# Designing a minibinder against an ArsR family regulator

The surface covered by this minibinder was mostly helical, with a neighboring stretch of strands and a little loop. It was rich in arginine, with tyrosines and smaller polar and aliphatic residues in between. It belonged to an ArsR family transcriptional regulator from Verrucomicrobium sp. GAS474.

Target sequence: MPDLASFARQHKALGDPSRLRIIRLLKEQSLCVCEIESALELPQYAISRHLGILRQAGLVEGWREGTWMHYRLAEKLPKAWLKALDALCEVWDADKQLQKDRKRVKTRCS

Starting minibinder, 79 residues: GMSKEEAMKELMKIVAPYMKEYAAKGIDADEATDKALKNNKKAQKYYMIIAAGEEDEYEPNYAGDFEFMSEGLYQKALQ

Predicted starting complex, target first:
């Protein structure tokens, strides 16, 4: 079980609306950076910065697939953490910006 | 293209004064980095070079060790 310092870093990483939006999208499926950028309509540098923060906190994992980096929720996240995320997403899904993000998710970049 | 070291040097010229101001106001590294990059397209380009590694070998969409960069940038600016 991670220590409280690790949990604090994870909670701090979630203290930004853009990072919550990224987490919500990745809960449903892995996405490449281009798909995340397109869905949130934020510039590439901002998406890269947010993904780095989430990755360092242990919330997401990235890998190269073809010419693009892809991301998913980290496989090592505890079950209790994922159950908490499910509950939070039930609340977050009322947010209109997040609803737009989810509609804009494109098929994977080839 | 510009090396990661050159990009860091140029980035620091742009962002260090803002970082010093933000630290005096008690702004944390994550927020300070966001504020310093938001309004400067050259700083954004330099940041992406650092994040992507060597320009010829990597796609610009790759996310490296960005948390390290946020804290590292802040510490360098404050020295």
């Amino acid at each position: 079980m991670p220590d409280l310092a690790s949990f604090a870093r994870q909670h701090k990483a979630l203290g930004d609306p853009s990072r919550l939006r990224i987490i919500r999208l990745l809960k449903e499926q892995s996405l490449c950076v281009c798909e995340i950028e397109s869905a949130l309509e934020l510039p590439q540098y901002a998406i890269s910065r947010h993904l780095g923060i989430l990755r360092q906190a242990g919330l997401v994992e990235g890998w190269r697939e073809g010419t693009w980096m892809h991301y998913r929720l980290a496989e090592k996240l505890p079950k209790a953490w994922l159950k908490a995320l499910d509950a939070l997403c039930e609340v977050w899904d009322a947010d209109k910006q997040l609803q737009k993000d989810r509609k804009r998710v494109k098929t994977r970049c080839s | 293209g510009m090396s990661k070291e050159e990009a860091m040097k140029e980035l620091m010229k742009i962002v260090a004064p803002y970082m010093k101001e933000y630290a005096a106001k008690g702004i944390d590294a994550d927020e300070a980095t966001d504020k310093a990059l938001k309004n400067n397209k050259k700083a954004q380009k330099y940041y992406m070079i650092i994040a992507a590694g060597e320009e010829d070998e990597y796609e610009p969409n790759y996310a490296g060790d960005f948390e390290f960069m946020s804290e590292g940038l802040y510490q360098k600016a404050l020295q």

The target's helices supplied R19, Q44, Y45, S48, R49, H50, G52, I53, R55 and Q56 to the site. Its strands supplied G62, M69 and Y71, and a loop supplied D16.

All structures and binding changes described here came from a computational model that assessed predicted interfaces, and none was measured. Each variant was built on the best design up to that point, called the baseline, and compared with it. Replacements were always in the binder.

## 1. M69→S

Binder M69, in helix 4, became a small, polar serine. The starting design had no reliable placement on the target, so the methionine's contacts were unknown. The variant ranked about level with the baseline and was not kept. Its placement was also uncertain, leaving no contacts to interpret.

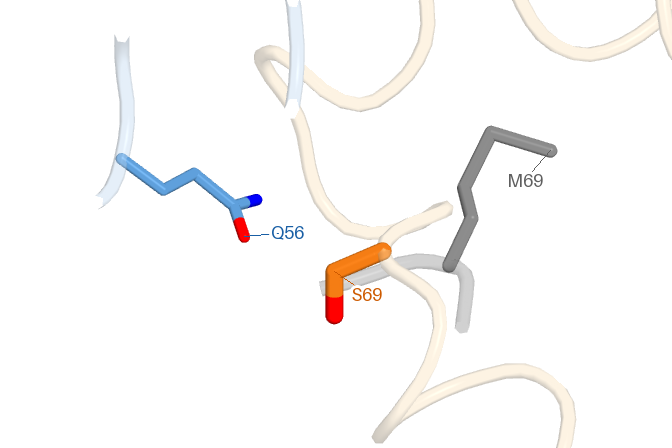
M69→S near target Q56, with the old side chain in gray, the new one in orange and the target residue in blue. Dashes in these pictures mark polar contacts in a single prediction; the text counts only contacts that most of the models share.

## 2. Q44→A

In helix 3, binder Q44, whose partners were likewise unknown, was trimmed to alanine. Predicted affinity decreased. The replacement removed an amide and most of the side chain's reach, but without a dependable complex the loss could not be traced to any contact.

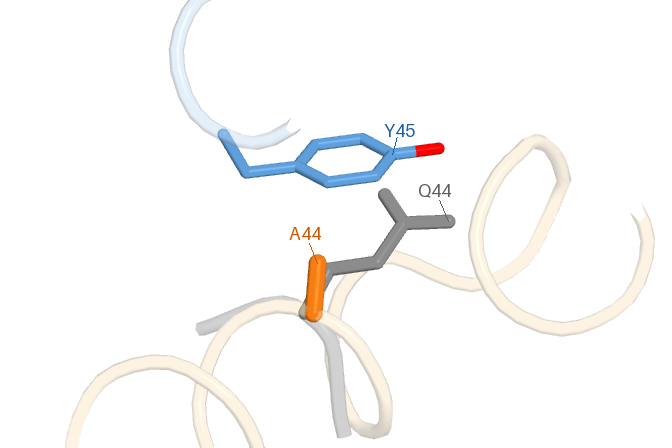
Binder Q44→A beside target Y45.

## 3. Y47→F + F68→E

Binder Y47 in helix 3 lost its hydroxyl, while F68 in helix 4 exchanged a ring for a carboxylate. Neither had assignable contacts. The pair came out behind in the prediction, and the starting design remained the baseline. The binding geometry was still unresolved, and the effects of the two replacements could not be separated.

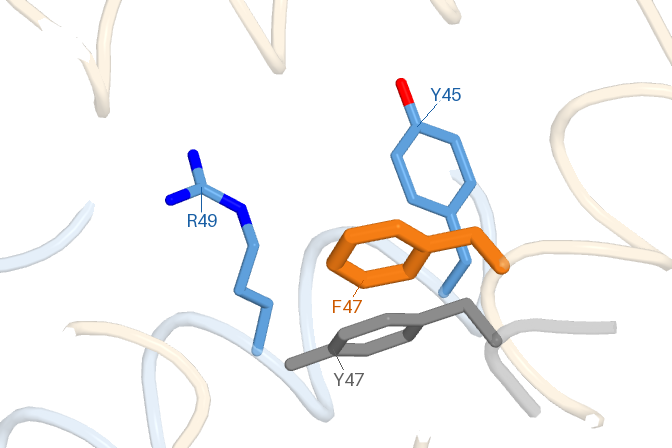
Y47→F with target Y45 and R49.

## 4. V15→L + D65→I

Binder V15 in helix 1 grew to leucine, and the acidic D65 in helix 4 became isoleucine. Their original contacts were also unknown. Predicted binding was far stronger, and this variant became the baseline.

The binder now took a well-defined position, yet neither new residue made lasting contact with the target. The benefit was therefore probably indirect: added hydrophobic bulk may have settled the helices into a shape that presented other residues well. Either replacement, or both, could have been responsible.

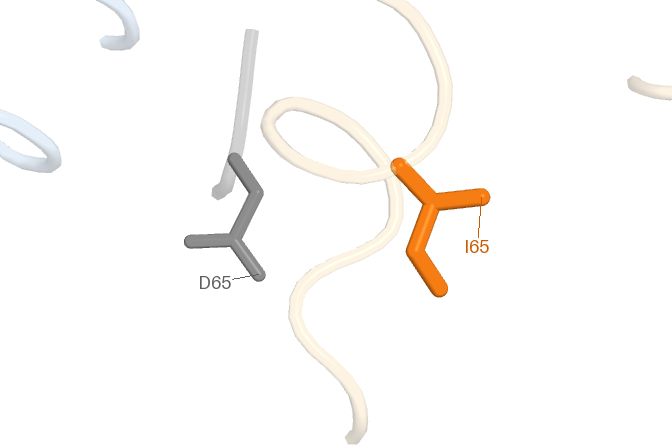
D65→I, with the old binder superimposed on the new pose and no target residue near enough to be drawn.

## 5. M48→A + E54→I

Binder M48, in helix 3, lay against target Q44, Y45 and S48. Binder E54, in a loop, rested on target R55 and formed a salt bridge with it. With alanine and isoleucine in their places, the design ranked far lower.

A48 had no persistent contact with the target, and I54 only grazed R55. Losing both a packing patch and a charge pair plausibly explained the drop, although the share of each was unknown.

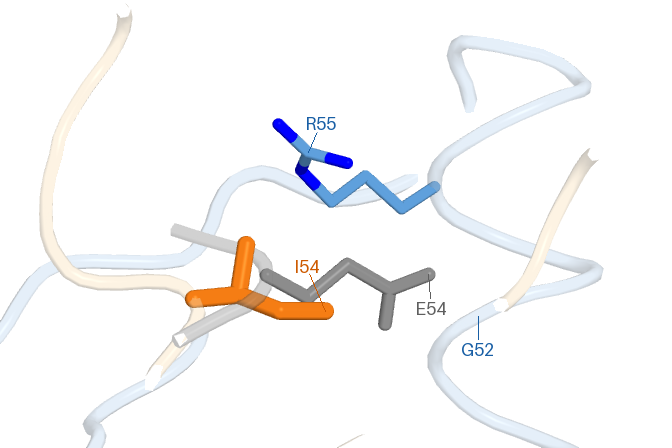
E54→I with target G52 and R55.

## 6. K38→V

Valine replaced binder K38, a helix 2 residue that just brushed target Y45. The predicted effect was negative. V38 made similarly faint contact, so the interface offered no clear explanation. Valine branches close to the backbone and generally suits helices less well than lysine, which may have mattered here.

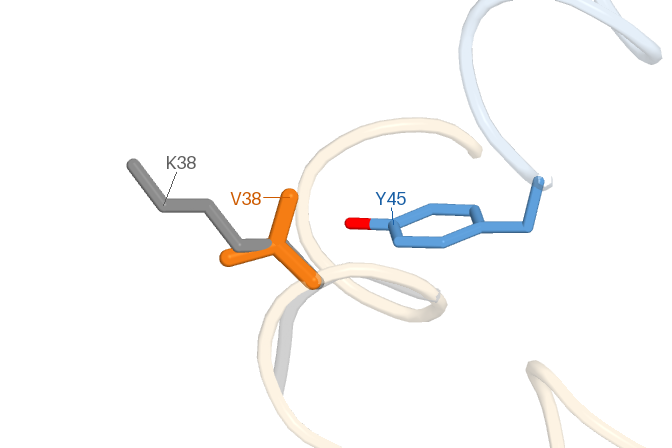
K38→V next to target Y45.

## 7. D30→F + E67→L

Two binder acids became hydrophobic. D30, in helix 2, had formed salt bridges with target R19 and R49 while sitting near the like charge of target D16. E67, in helix 4, had paired with R49 and leaned on target I53.

Predicted affinity decreased sharply, and the binder could no longer be placed reliably. A likely reason was that both acidic partners of R49 disappeared at once, and nonpolar side chains could not stand in for them.

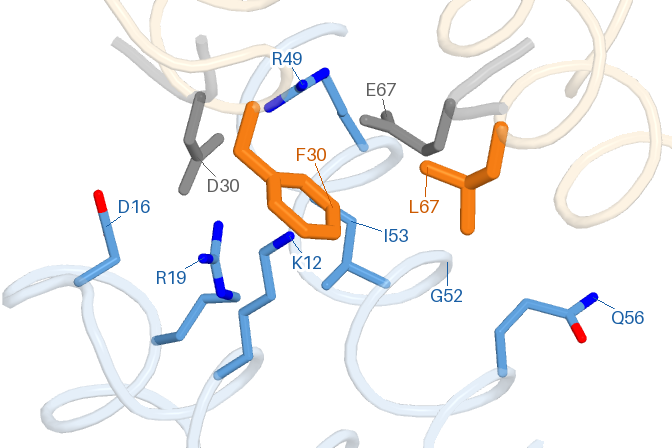
D30→F + E67→L among target residues including D16, R19, R49 and I53.

## 8. Y47→F

The hydroxyl of binder Y47 was removed again, this time alone. In the baseline, this helix 3 tyrosine sat against target S48 and R49. Predicted binding was essentially unchanged, and tyrosine stayed.

F47 kept the same partners, suggesting that the ring did the packing and the hydroxyl added little. This also cast suspicion on F68→E in variant 3, though that comparison had used a different baseline.

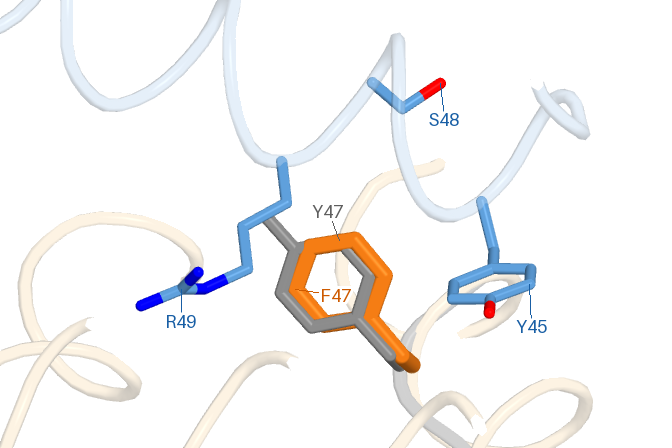
Y47→F with target Y45, S48 and R49.

## 9. D30→L + E54→Q

Leucine replaced binder D30, the partner of target R19 and R49, and glutamine replaced binder E54, the partner of target R55. The variant came out about even in the prediction and was not adopted.

The contacts nevertheless changed considerably. L30 hardly reached either arginine, while binder D34 picked up a salt bridge to R49. Q54 formed hydrogen bonds with target S48 and R55, and binder E55 left target R64 for target G62 and Y71. A loss around position 30 may have cancelled a gain in the loop.

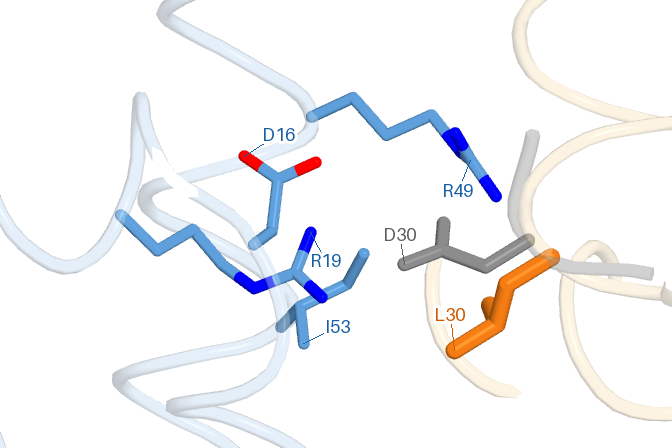
D30→L with target D16, R19, R49 and I53.

## 10. Q44→V

Binder Q44, which rested against target Y45 from helix 3, was changed to valine. Predicted binding was much weaker.

V44 still met Y45, but binder Y47 lost its packing against target S48. The shorter, branched side chain may have altered how helix 3 sat on the target. Alanine had also fallen behind on the starting design, so glutamine's length or polarity seemed useful here.

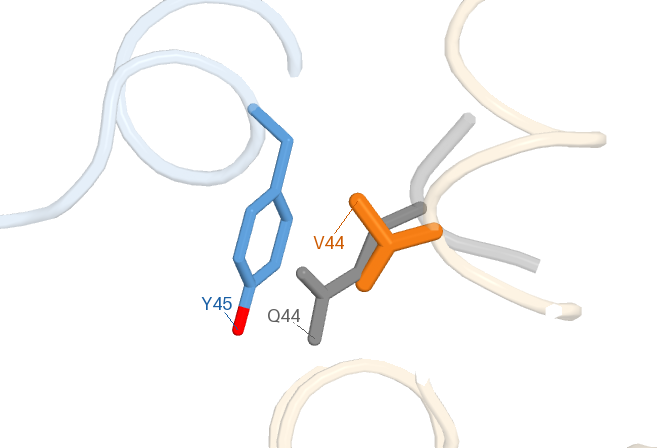
Binder Q44→V beside target Y45.

## 11. E54→D + F66→W

Binder E54, which lay on target R55 and paired with its charge, was shortened to aspartate. Binder F66 in helix 4, at the fringe of target R49, was enlarged to tryptophan. The design ranked lower.

D54 kept the salt bridge and made a backbone hydrogen bond to R55, but no longer packed against it. W66 remained marginal to R49. Either the shorter acid's lost packing or the bulk of the new ring could have caused the decline.

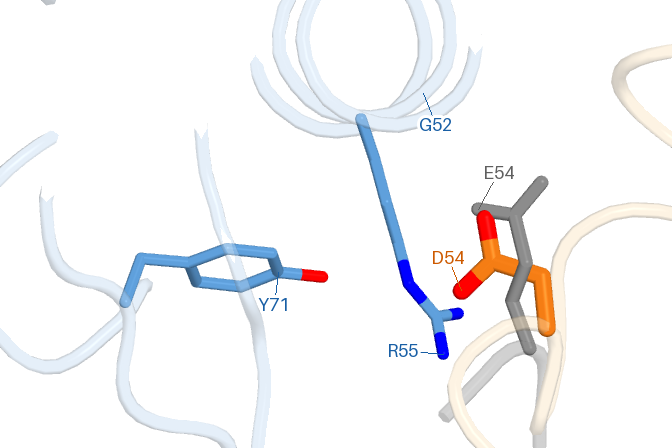
E54→D with target G52, R55 and Y71.

## 12. D30→W

Tryptophan alone replaced binder D30, which bridged target R19 and R49 close to target D16. The predicted effect was strongly negative.

W30 lay against D16 and R19, but the salt bridges were gone. New packing and relief from the nearby like charge apparently did not repay that loss. Since the leucine-containing variant 9 had held level, the size of the ring may have added to the cost.

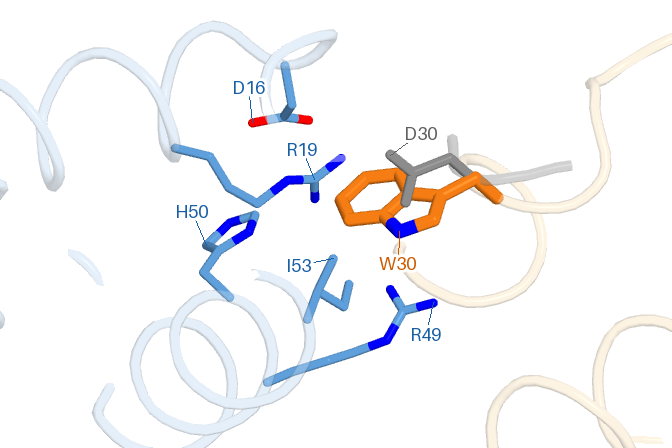
D30→W with target D16, R19, R49, H50 and I53.

## 13. D34→Y + N61→Y

Tyrosines went into two peripheral binder positions: D34 in helix 2, which skimmed target R49, and N61 in a loop, which skimmed target R55 and Q56. The pair came out far behind in the prediction.

No trustworthy complex emerged, and the faint original contacts did not explain so large an effect. The rings may have crowded the interface edge or disturbed the binder's own shape.

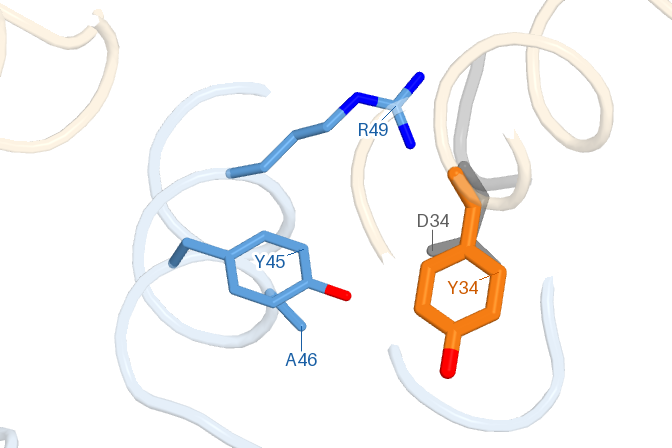
D34→Y near target Y45, A46 and R49, with the variant superimposed on the baseline's pose.

## 14. E54→Q

Binder E54, still packed and charge-paired with target R55, became its neutral amide counterpart, with D30 left in place. Predicted affinity increased, and the variant became the new baseline.

Q54 hydrogen-bonded to both the side chain and the backbone of target S48, and its own backbone bonded to R55. Next door, binder E55 gave up its salt bridge with target R64, settled against target G62 and Y71, and hydrogen-bonded to Y71. An amide can donate hydrogen bonds where a carboxylate cannot, which probably allowed this arrangement. The result also implied that D30→L had offset the benefit in variant 9.

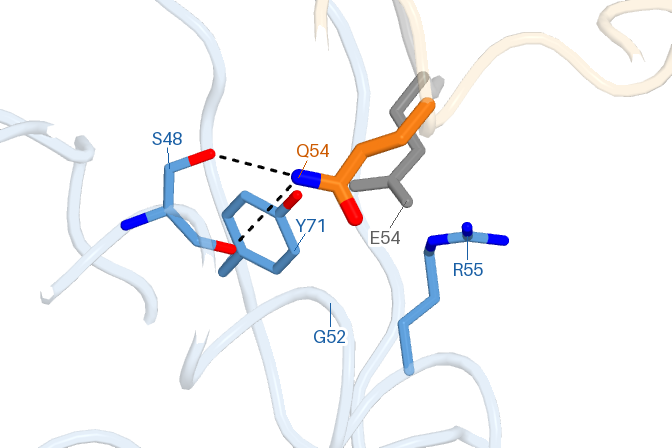
E54→Q with target S48, G52, R55 and Y71.

## 15. M48→K

Lysine replaced binder M48, the helix 3 residue nestled against target Q44, Y45 and S48. The variant ranked far below the new baseline, and its position on the target became uncertain.

Lysine is long and flexible like methionine, but it ends in a positive charge. Partly burying that charge against an arginine-rich surface was probably costly.

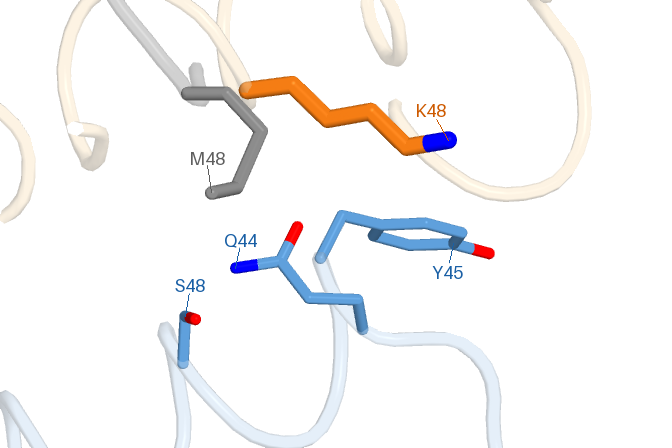
M48→K with target Q44, Y45 and S48.

## 16. M48→F + E55→Q

Binder M48, on the same target patch, became phenylalanine. Binder E55, a loop residue that lay across target G62, M69 and Y71 and hydrogen-bonded to Y71, became glutamine. There was a large decrease in predicted affinity.

The complex was too uncertain to yield new contacts. A rigid ring may have fitted poorly where methionine could bend, or the loop may have needed its acid, but neither replacement was tried alone.

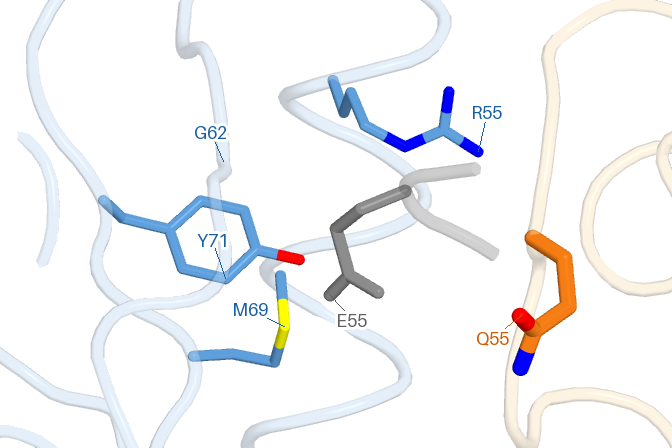
E55→Q near target R55, G62, M69 and Y71, with the variant overlaid on the baseline's pose.

## 17. E67→F

In helix 4, binder E67 combined a salt bridge to target R49 with packing against target I53. With phenylalanine there, predicted binding was far weaker.

F67 kept neither interaction and only brushed target Q56. A new backbone hydrogen bond from binder D30 to R49 did not make up the difference. In keeping with variant 7, this position seemed to need an acid able to reach R49.

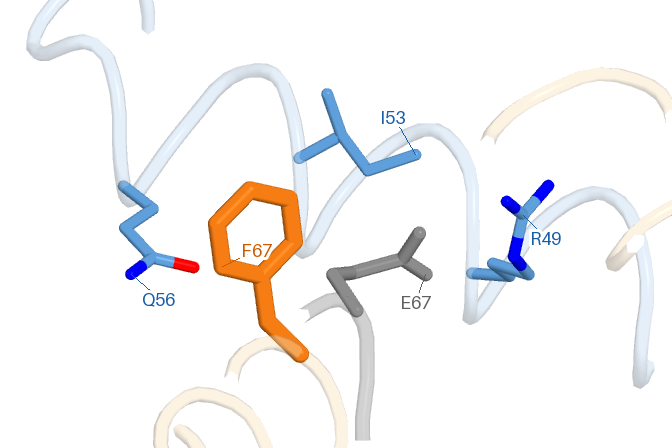
E67→F with target R49, I53 and Q56.

## 18. Q54→D

Aspartate replaced binder Q54, the loop residue hydrogen-bonded to target S48 and R55. The variant came out behind in the prediction, so glutamine was retained.

D54 preserved the backbone bond to R55 and formed a salt bridge with it, but lost the bonds to S48. Both acids had now ranked below glutamine, suggesting that reaching S48 mattered more here than matching the charge of R55.

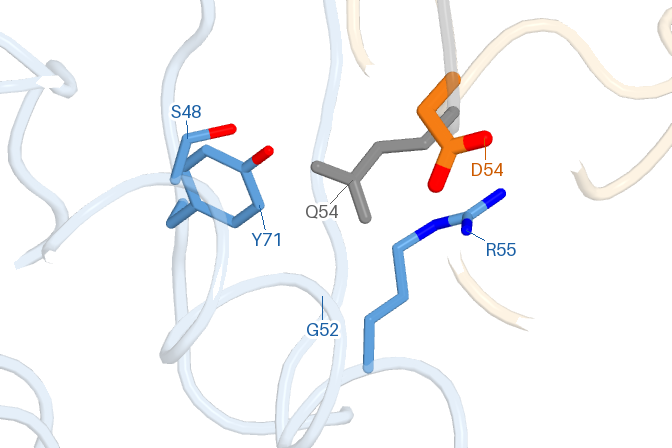
Q54→D with target S48, G52, R55 and Y71.

## The resulting design

The best design overall was variant 14, which carried V15→L + E54→Q + D65→I. It ranked far higher than the starting design, and its interface was predicted with confidence.

Final sequence: GMSKEEAMKELMKILAPYMKEYAAKGIDADEATDKALKNNKKAQKYYMIIAAGQEDEYEPNYAGIFEFMSEGLYQKALQ

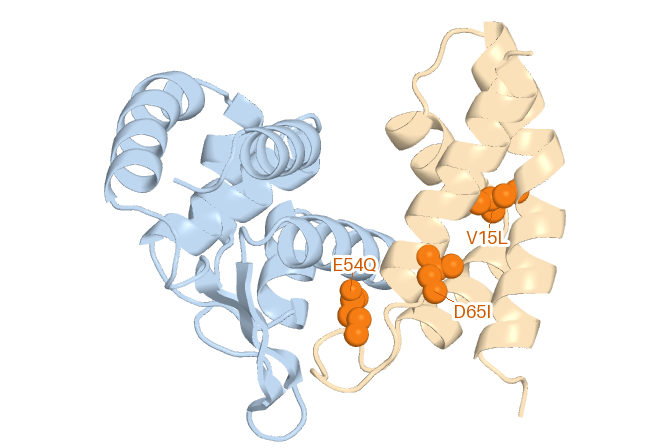
The whole final complex, with the target in pale blue, the binder in pale orange and the side chains that differ from the start as orange spheres.

## What this target wanted from a binder

The predictions favored acids at binder positions 30 and 67: aspartate between target R19 and R49, and glutamate reaching R49 while resting on target I53. Alongside these, binder T33, L37, Q44, Y47 and M48 packed on the target helix bearing Y45, S48 and R49. Glutamine was preferred at binder position 44, tyrosine or phenylalanine served at 47, and flexible, uncharged methionine was favored at 48. T33 and L37 were never varied.

In the binder's loop, the predictions favored glutamine at 54 for hydrogen bonding to target S48, with E55 lying on the target's strands. Away from the interface, they favored L15 and I65, whose benefit was seen only as a pair.

The choices to avoid, according to the predictions, were hydrophobic and especially aromatic residues at binder positions 30 and 67, short nonpolar side chains at 44, a positive charge at 48, an acid at 54, valine at 38, and tyrosines at 34 and 61 together.